Target, an excisionase from Comamonadaceae: MKHTVTPKASTGTTVQPSIEPEWVLAAKYHELTGVTPTAVHQRRKEGKWLDGTHCAVINRRLYVNVRKADEWIRNQISQRQRAF

Starting nanobody, numbered sequentially along the chain: EVQLVESGGGLVQPGGSLTLSCAASGFTFSHNIMAWYRQAPGKKRELVAGIFTTGRTFYMDSVKGRFTISRDNAKNSVYLQMNSLRAEDTAVYYCARHDIGPPSGDIEVDSWGQGTLVTVSS

Predicted starting complex, target first:
């Protein structure tokens, strides 16, 4: 019987900055946030999300810029607070 | 049933620190922006801090550098660390969630907790 080296509990649980993709497929954005691709399309149709800024269609696929989407959402919350 | 339960409020001296917690249930916690609001007597409820699903944070100007919001999606919990507390921070603090799913982009508070009282006595 060969002696097996037992790996110690080494951890990718160290909290450190990860590389976040700037652009993700709309389906991946749904996984990450709960926002459906239908909701993304609706925001595009209404001119709320702009191609090249919040979203893009590349090779017939819809992508979302996660950081720009977050900035837009924050602005919606801030505008709502001020209207209060 | 959606529930947001705040805890950690209490009486603290000026310059002191306090940590608020909010335990959430009944919704997909990781898909919601979580926020703390506060309401002092006779005043309107105001946003204090928020944290996106991505972990990015935002604060009202008067608390920047003193308060830190954080979340633990594994525990369905959001926290507010309050340092360098002042008399004007006295308020009932409310945990809130914003569902970012609606396509309209009208991102209102969907749910409120019942609040926890923070009193900074001087």
């Amino acid at each position: 019987m060969k002696h097996t080296v037992t790996p110690k509990a080494s951890t990718g649980t160290t909290v450190q900055p990860s590389i976040e993709p700037e652009w993700v497929l709309a389906a991946k954005y749904h996984e990450l946030t709960g926002v459906t691709p239908t909701a993304v399309h609706q925001r595009r149709k209404e001119g709320k999300w702009l191609d090249g800024t919040h979203c893009a269609v590349i090779n017939r696929r819809l992508y979302v810029n996660v950081r720009k989407a977050d900035e837009w959402i924050r602005n919606q919350i801030s505008q709502r607070q001020r209207a209060f | 049933e959606v529930q947001l339960v705040e805890s950690g409020g209490g009486l603290v001296q000026p310059g002191g620190s306090l940590t608020l917690s909010c335990a959430a249930s009944g919704f997909t916690f990781s898909h919601n922006i979580m926020a703390w609001y506060r309401q002092a007597p006779g005043k309107k409820r105001e946003l204090v801090a928020g944290i996106f699903t991505t972990g990015r944070t935002f604060y009202m100007d008067s608390v920047k550098g003193r308060f830190t919001i954080s979340r633990d999606n594994a525990k369905n919990s959001v926290y507010l660390q309050m340092n360098s507390l002042r008399a004007e921070d006295t308020a009932v603090y409310y945990c809130a969630r914003h569902d970012i799913g609606p396509p309209s982009g009208d991102i209102e508070v969907d749910s409120w907790g019942q609040g926890t009282l923070v009193t900074v006595s001087s």

All structures and binding effects described here are computed predictions, not laboratory measurements.

## Mutant 1: H31T/R56E

Problem: Is H31T/R56E a neutral change as far as predicted binding goes?

Solution: No, it is highly detrimental. In the starting nanobody, H31 in CDR1 hydrogen-bonds to the backbone of target E31 and rests against target T33 and G34, while R56 in CDR2 lies against target R67. The mutant cannot be placed reliably on the target, and neither mutation can be blamed alone. The starting design remains the baseline.

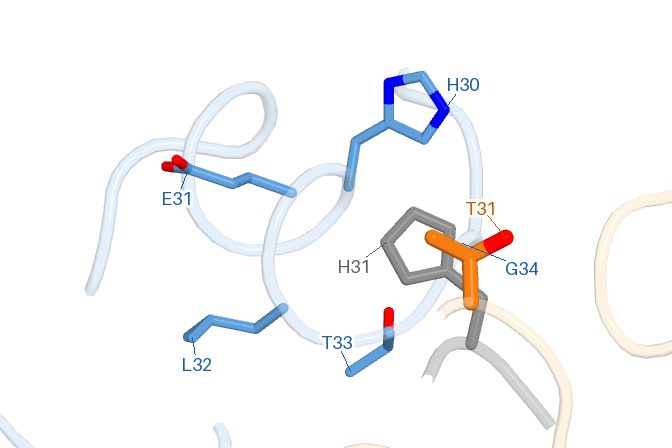
H31T is shown beside target H30 to G34, with the old side chain gray, the new one orange and target residues blue. Here and below, any dashes link polar atoms that lie close in one sampled model; a bond that most other predictions lack is treated as absent in the text.

## Mutant 2: I100V

Problem: Does I100V push the predicted affinity up or down?

Solution: Neither direction, it seems. Although one carbon shorter, valine keeps this CDR3 position's contacts with target V35 and I73 and its backbone hydrogen bond to target R43. The extra carbon appears dispensable, and the baseline is unchanged.

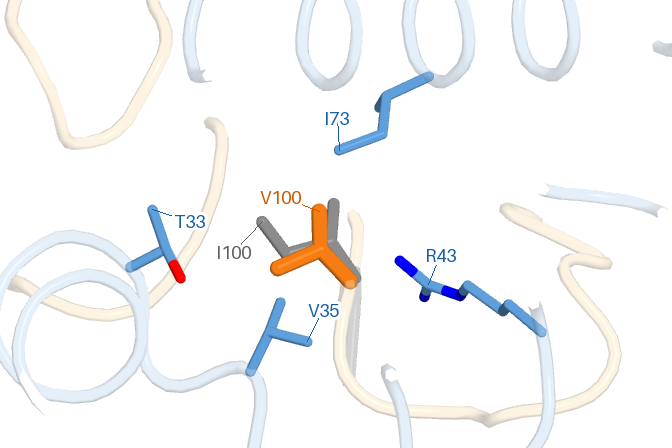
I100V is shown with target T33, V35, R43 and I73.

## Mutant 3: H31L/F52H

Problem: Is the H31L/F52H mutant expected to hold the target more tightly?

Solution: Seemingly not; its modelled grip loosens greatly, and the baseline stands. Leucine cannot make H31's side-chain hydrogen bond to target E31, and histidine puts a polar ring where F52, in CDR2, meets target D70, I73 and R74. Either could matter, but there is no trustworthy complex to inspect.

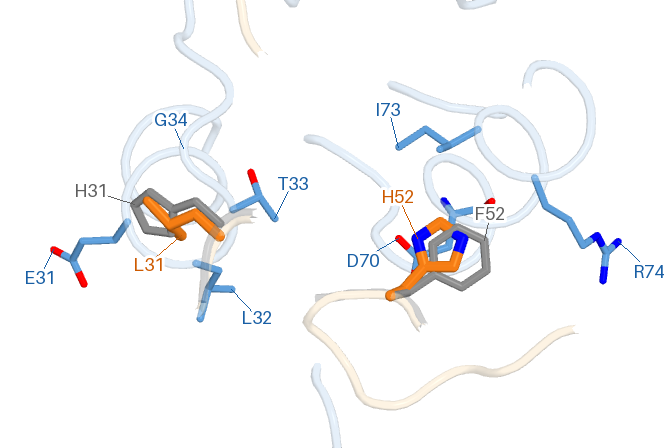
H31L/F52H is overlaid on the baseline pose, near target E31, T33, D70, I73 and R74.

## Mutant 4: F52L

Problem: Is F52L neutral for computed binding?

Solution: No, it is beneficial, and it joins the baseline. L52 keeps contact with target D70 but gives up target I73 and R74. Elsewhere, binder L47 gains target I77 and binder I107 gains target W72, while binder P102 loses its backbone hydrogen bond to target R43. A smaller side chain may let the nanobody settle better along this target helix.

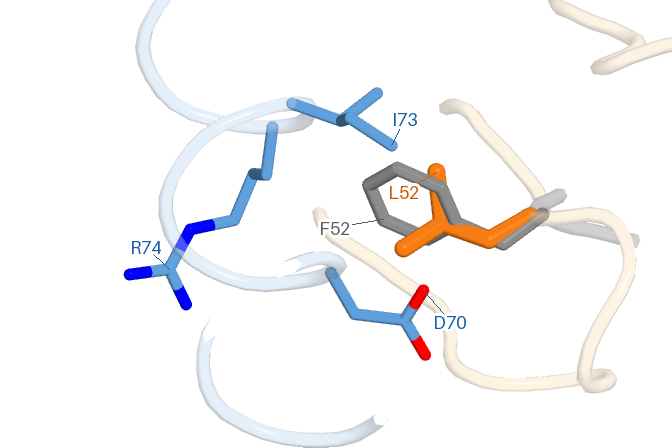
F52L is shown with target D70, I73 and R74.

## Mutant 5: T54V

Problem: In your opinion, does T54V move the modelled affinity up or down?

Solution: Down, so the baseline keeps T54. This CDR2 threonine sits against target D70 and hydrogen-bonds to it. Valine is similar in size but has no hydroxyl, and only grazes target L32, T33, V66 and D70. The lost bond is the likely cost.

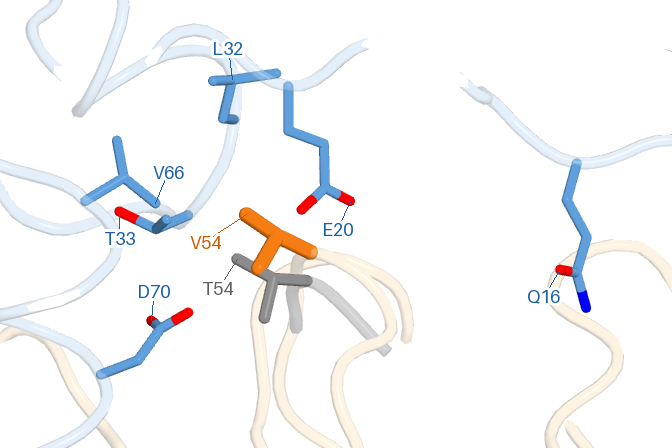
T54V is shown with target L32, T33, V66 and D70.

## Mutant 6: E108S

Problem: Does the E108S mutant hold on more tightly in the prediction?

Solution: Seemingly not; its grip stays similar. E108 in CDR3 forms a salt bridge with target R80, which serine scarcely reaches. The bridge apparently adds little, perhaps because water competes for both charges. The baseline retains E108.

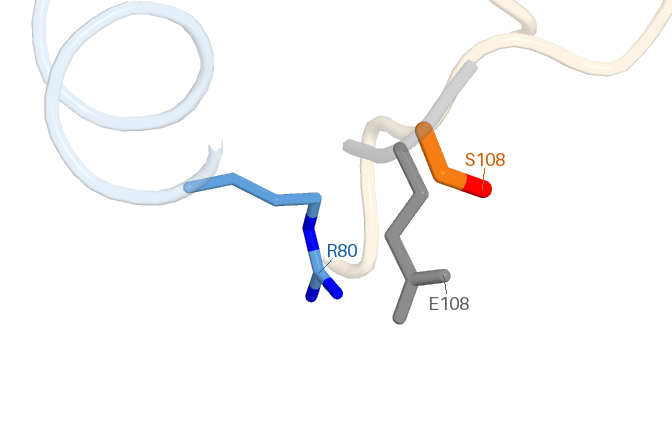
E108S is shown beside target R80.

## Mutant 7: R56T

Problem: Is R56T a neutral change for predicted binding?

Solution: Yes, neutral, and it is not carried forward. Binder R56 now lies against target R67 and D70 and forms a salt bridge with the latter. Threonine hydrogen-bonds to the same aspartate, and binder L52 gains contact with target I73, which may offset the loss.

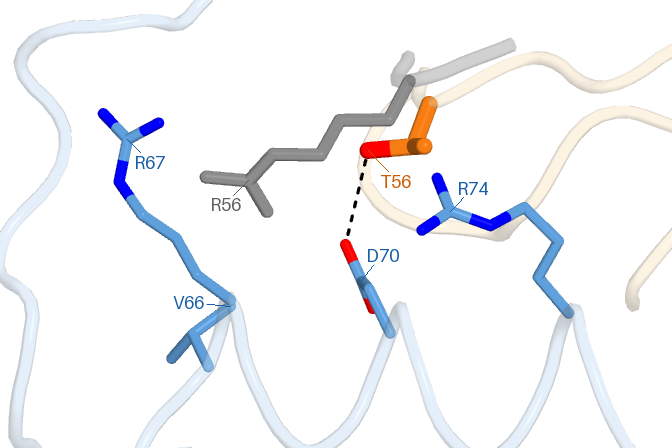
R56T is shown with target V66, R67, D70 and R74.

## Mutant 8: T54V/G55F

Problem: Which way does T54V/G55F push the computed affinity?

Solution: Down, leaving the baseline as it is. V54 again lacks the hydrogen bond to target D70, binder position 55 finds no lasting contact as either glycine or phenylalanine, and the nanobody shifts on the target. The added ring does not rescue T54V.

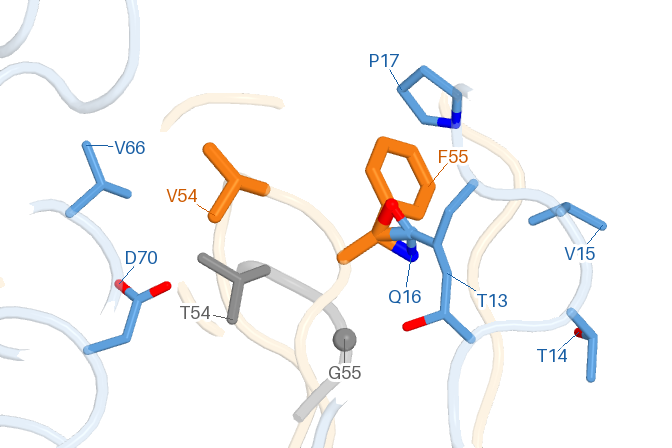
T54V/G55F is shown with target T13 to P17, V66 and D70.

## Mutant 9: T54K

Problem: Is the T54K mutant predicted to grip the target more tightly?

Solution: Seemingly not; its grip loosens, and T54 stays. Despite its positive charge, lysine leaves target D70 and lies along target L32, T33 and G34. The nanobody moves, trading one backbone hydrogen bond to target Q81 for another and losing the bond from binder H31 to target E31. The new contacts appear not to repay the losses.

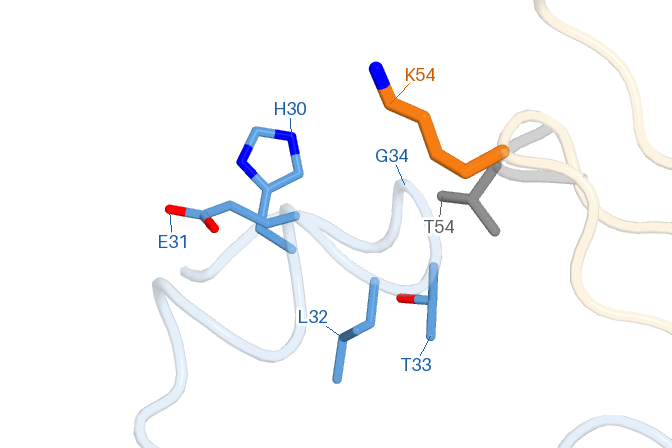
T54K is shown near target H30 to G34, with the baseline binder overlaid on the new pose.

## Mutant 10: I100P/P102D

Problem: Is I100P/P102D neutral as far as modelled binding goes?

Solution: No, it is beneficial, and both CDR3 mutations enter the baseline. P100 loses target I73 but keeps target V35 and the backbone hydrogen bond to target R43. D102 adds its own backbone bond to that arginine, and binder D106 gains a salt bridge with target R80. Moving the proline may favor a better loop shape, though neither mutation can be credited alone.

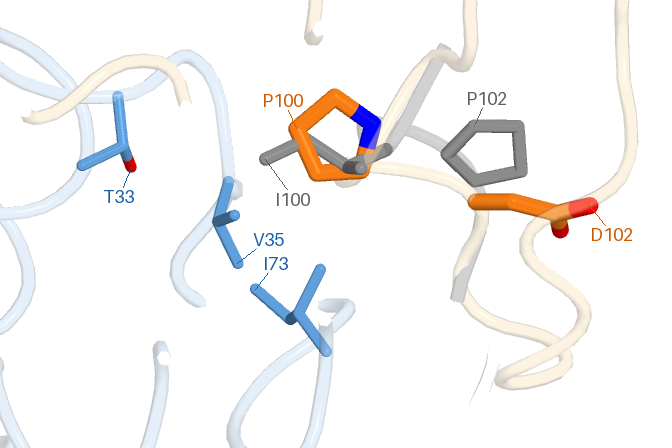
I100P/P102D is shown with target T33, V35 and I73.

## Mutant 11: S104E

Problem: Would you expect S104E to raise or lower the predicted affinity?

Solution: Neither, it seems, so the baseline holds. S104 in CDR3 makes a backbone hydrogen bond to target K48, whereas glutamate makes no persistent contact. That bond appears to contribute little.

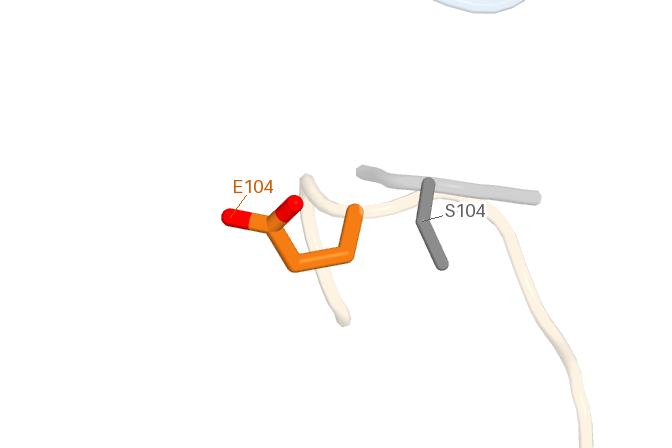
S104E is shown with no target residue near enough to draw.

## Mutant 12: F58R

Problem: Does the F58R mutant hold the target more tightly in the model?

Solution: Seemingly not; its predicted grip loosens sharply, and F58 stays. This CDR2 ring rests on target R74 and I77, and with arginine no dependable binding arrangement emerges. Losing a nonpolar surface while bringing a positive charge near target R74 is a plausible cause.

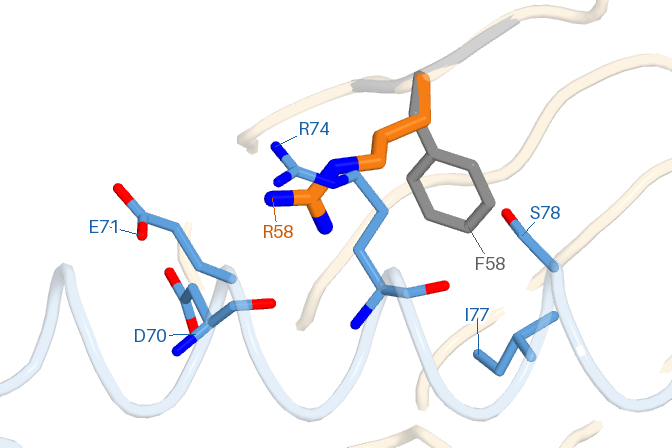
F58R is overlaid on the baseline pose, near target D70, E71, R74, I77 and S78.

## Mutant 13: G101D

Problem: Is G101D a neutral change for computed binding?

Solution: No, it is beneficial, and the mutant becomes the baseline. G101 in CDR3 only brushes the target. Aspartate fits against target V35 and T36 and hydrogen-bonds to both the backbone and the side chain of that threonine, probably anchoring CDR3 to this target loop.

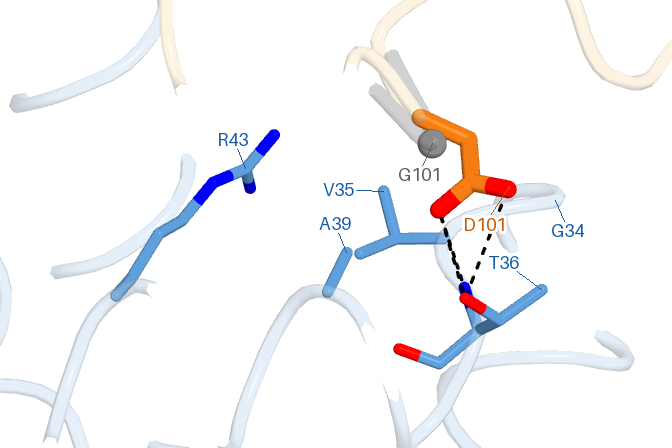
G101D is shown with target G34, V35, T36, A39 and R43.

## Mutant 14: L52W

Problem: Does L52W send the modelled affinity up or down?

Solution: Far down, and the baseline keeps L52. Leucine sits against target D70, while the tryptophan mutant has no reliable placement. Crowding is a reasonable inference, given that leucine also outperforms phenylalanine here.

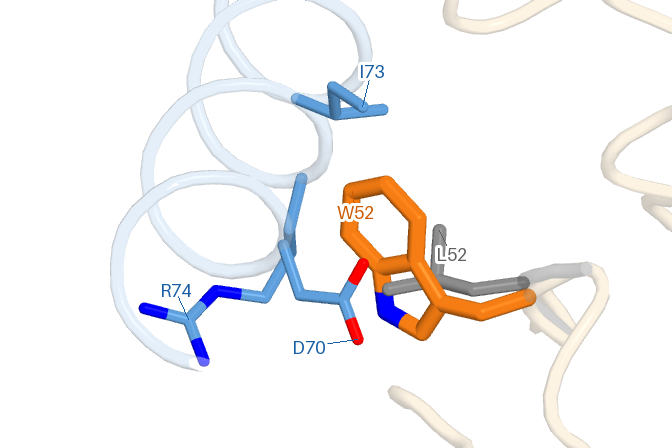
L52W is overlaid on the baseline pose, near target D70, I73 and R74.

## Mutant 15: S30Y

Problem: Is the S30Y mutant expected to hold on more tightly?

Solution: Seemingly not; its modelled grip stays similar. S30 in CDR1 skims target L32, and the larger tyrosine merely skims target E31, suggesting a position at the rim. Binder L47 loses a backbone hydrogen bond to target Q81 without evident cost. The baseline is unchanged.

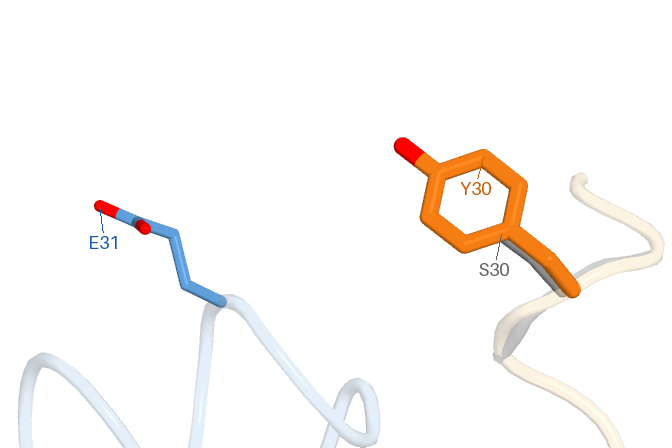
S30Y is shown beside target E31.

## Mutant 16: S104R

Problem: Is S104R neutral where predicted binding is concerned?

Solution: Yes, neutral, so S104 stays. Arginine preserves the backbone hydrogen bond to target K48, and its long, charged side chain adds no lasting contact.

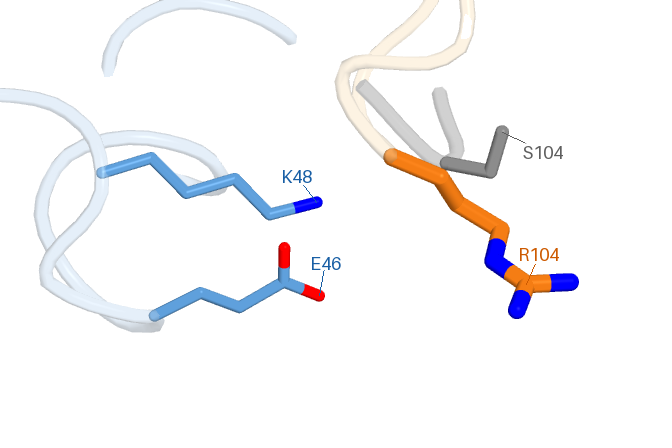
S104R is shown with target E46 and K48.

## Mutant 17: S104G

Problem: In your view, does S104G push the computed affinity up or down?

Solution: Neither direction, apparently. The backbone hydrogen bond to target K48 survives without a side chain. With glutamate, arginine and glycine all performing like serine, this position looks tolerant. The baseline stands.

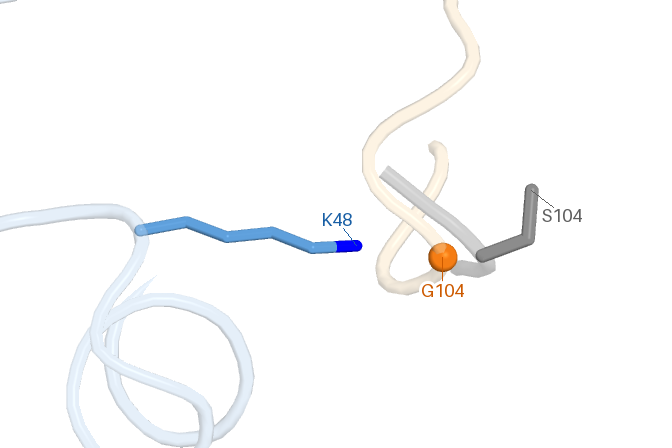
S104G is shown beside target K48.

## Mutant 18: H31Y

Problem: Does the H31Y mutant have a tighter predicted hold on the target?

Solution: Seemingly not; its grip is much the same, and H31 stays. Tyrosine keeps the hydrogen bond to the backbone of target E31 and the contacts with target T33 and G34. It also leans on target E31, and binder T53 gains a hydrogen bond to the backbone of target T33. The contacts do not explain why these additions bring no gain.

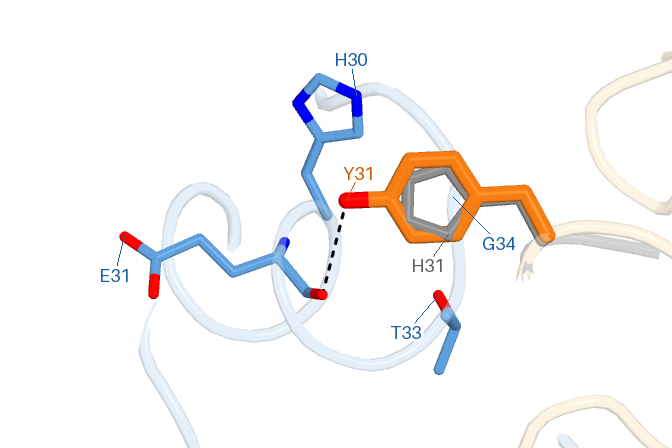
H31Y is shown with target H30, E31, T33 and G34.

## Mutant 19: D101V/D102Q

Problem: Is D101V/D102Q a neutral change for modelled binding?

Solution: No, it is strongly detrimental, and the baseline keeps both aspartates. Valine loses both of D101's hydrogen bonds to target T36 and makes only glancing contacts. Binder D102 just brushes target R43 in this baseline, and glutamine finds no stable partner. The contacts point to position 101, although the paired mutations leave that unproven.

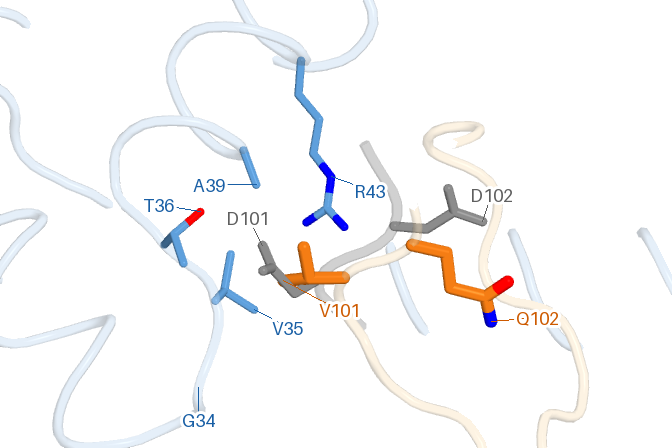
D101V/D102Q is shown with target G34, V35, T36, A39 and R43.

## What the predictions favor

The best design carries F52L/I100P/G101D/P102D and is predicted to bind far better than the starting nanobody.

Its sequence: EVQLVESGGGLVQPGGSLTLSCAASGFTFSHNIMAWYRQAPGKKRELVAGILTTGRTFYMDSVKGRFTISRDNAKNSVYLQMNSLRAEDTAVYYCARHDPDDPSGDIEVDSWGQGTLVTVSS

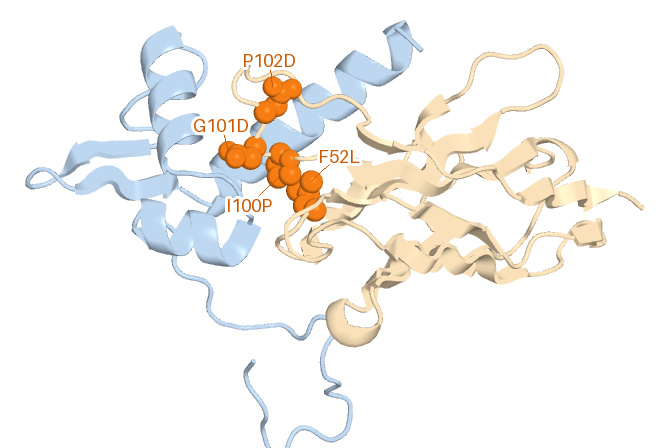
The whole final complex shows the target in pale blue, the binder in pale orange and the side chains that differ from the start as orange spheres.

Along the target helix from D70 to Q81, the predictions favor a largely nonpolar binder surface: F58 against target R74 and I77, I33 and H98 against target I77, I107 against target W72, I73, Q76 and I77, and framework L47 against target Q81. Target D70 is best met by a compact leucine at binder position 52 and a hydrogen-bonding threonine at 54.

At the target's G34 to T36 loop, they favor an aspartate at binder position 101 to accept hydrogen bonds, flanked by the P100 and D102 pair. Nearby, binder position 31 does equally well with histidine or tyrosine, both rings that can hydrogen-bond. Binder positions 30, 56, 104 and 108 tolerate the single mutations tried, with no predicted gain.

The predictions argue against tryptophan at 52, valine or lysine at 54 and arginine at 58, and against the pairs H31T/R56E, H31L/F52H and D101V/D102Q.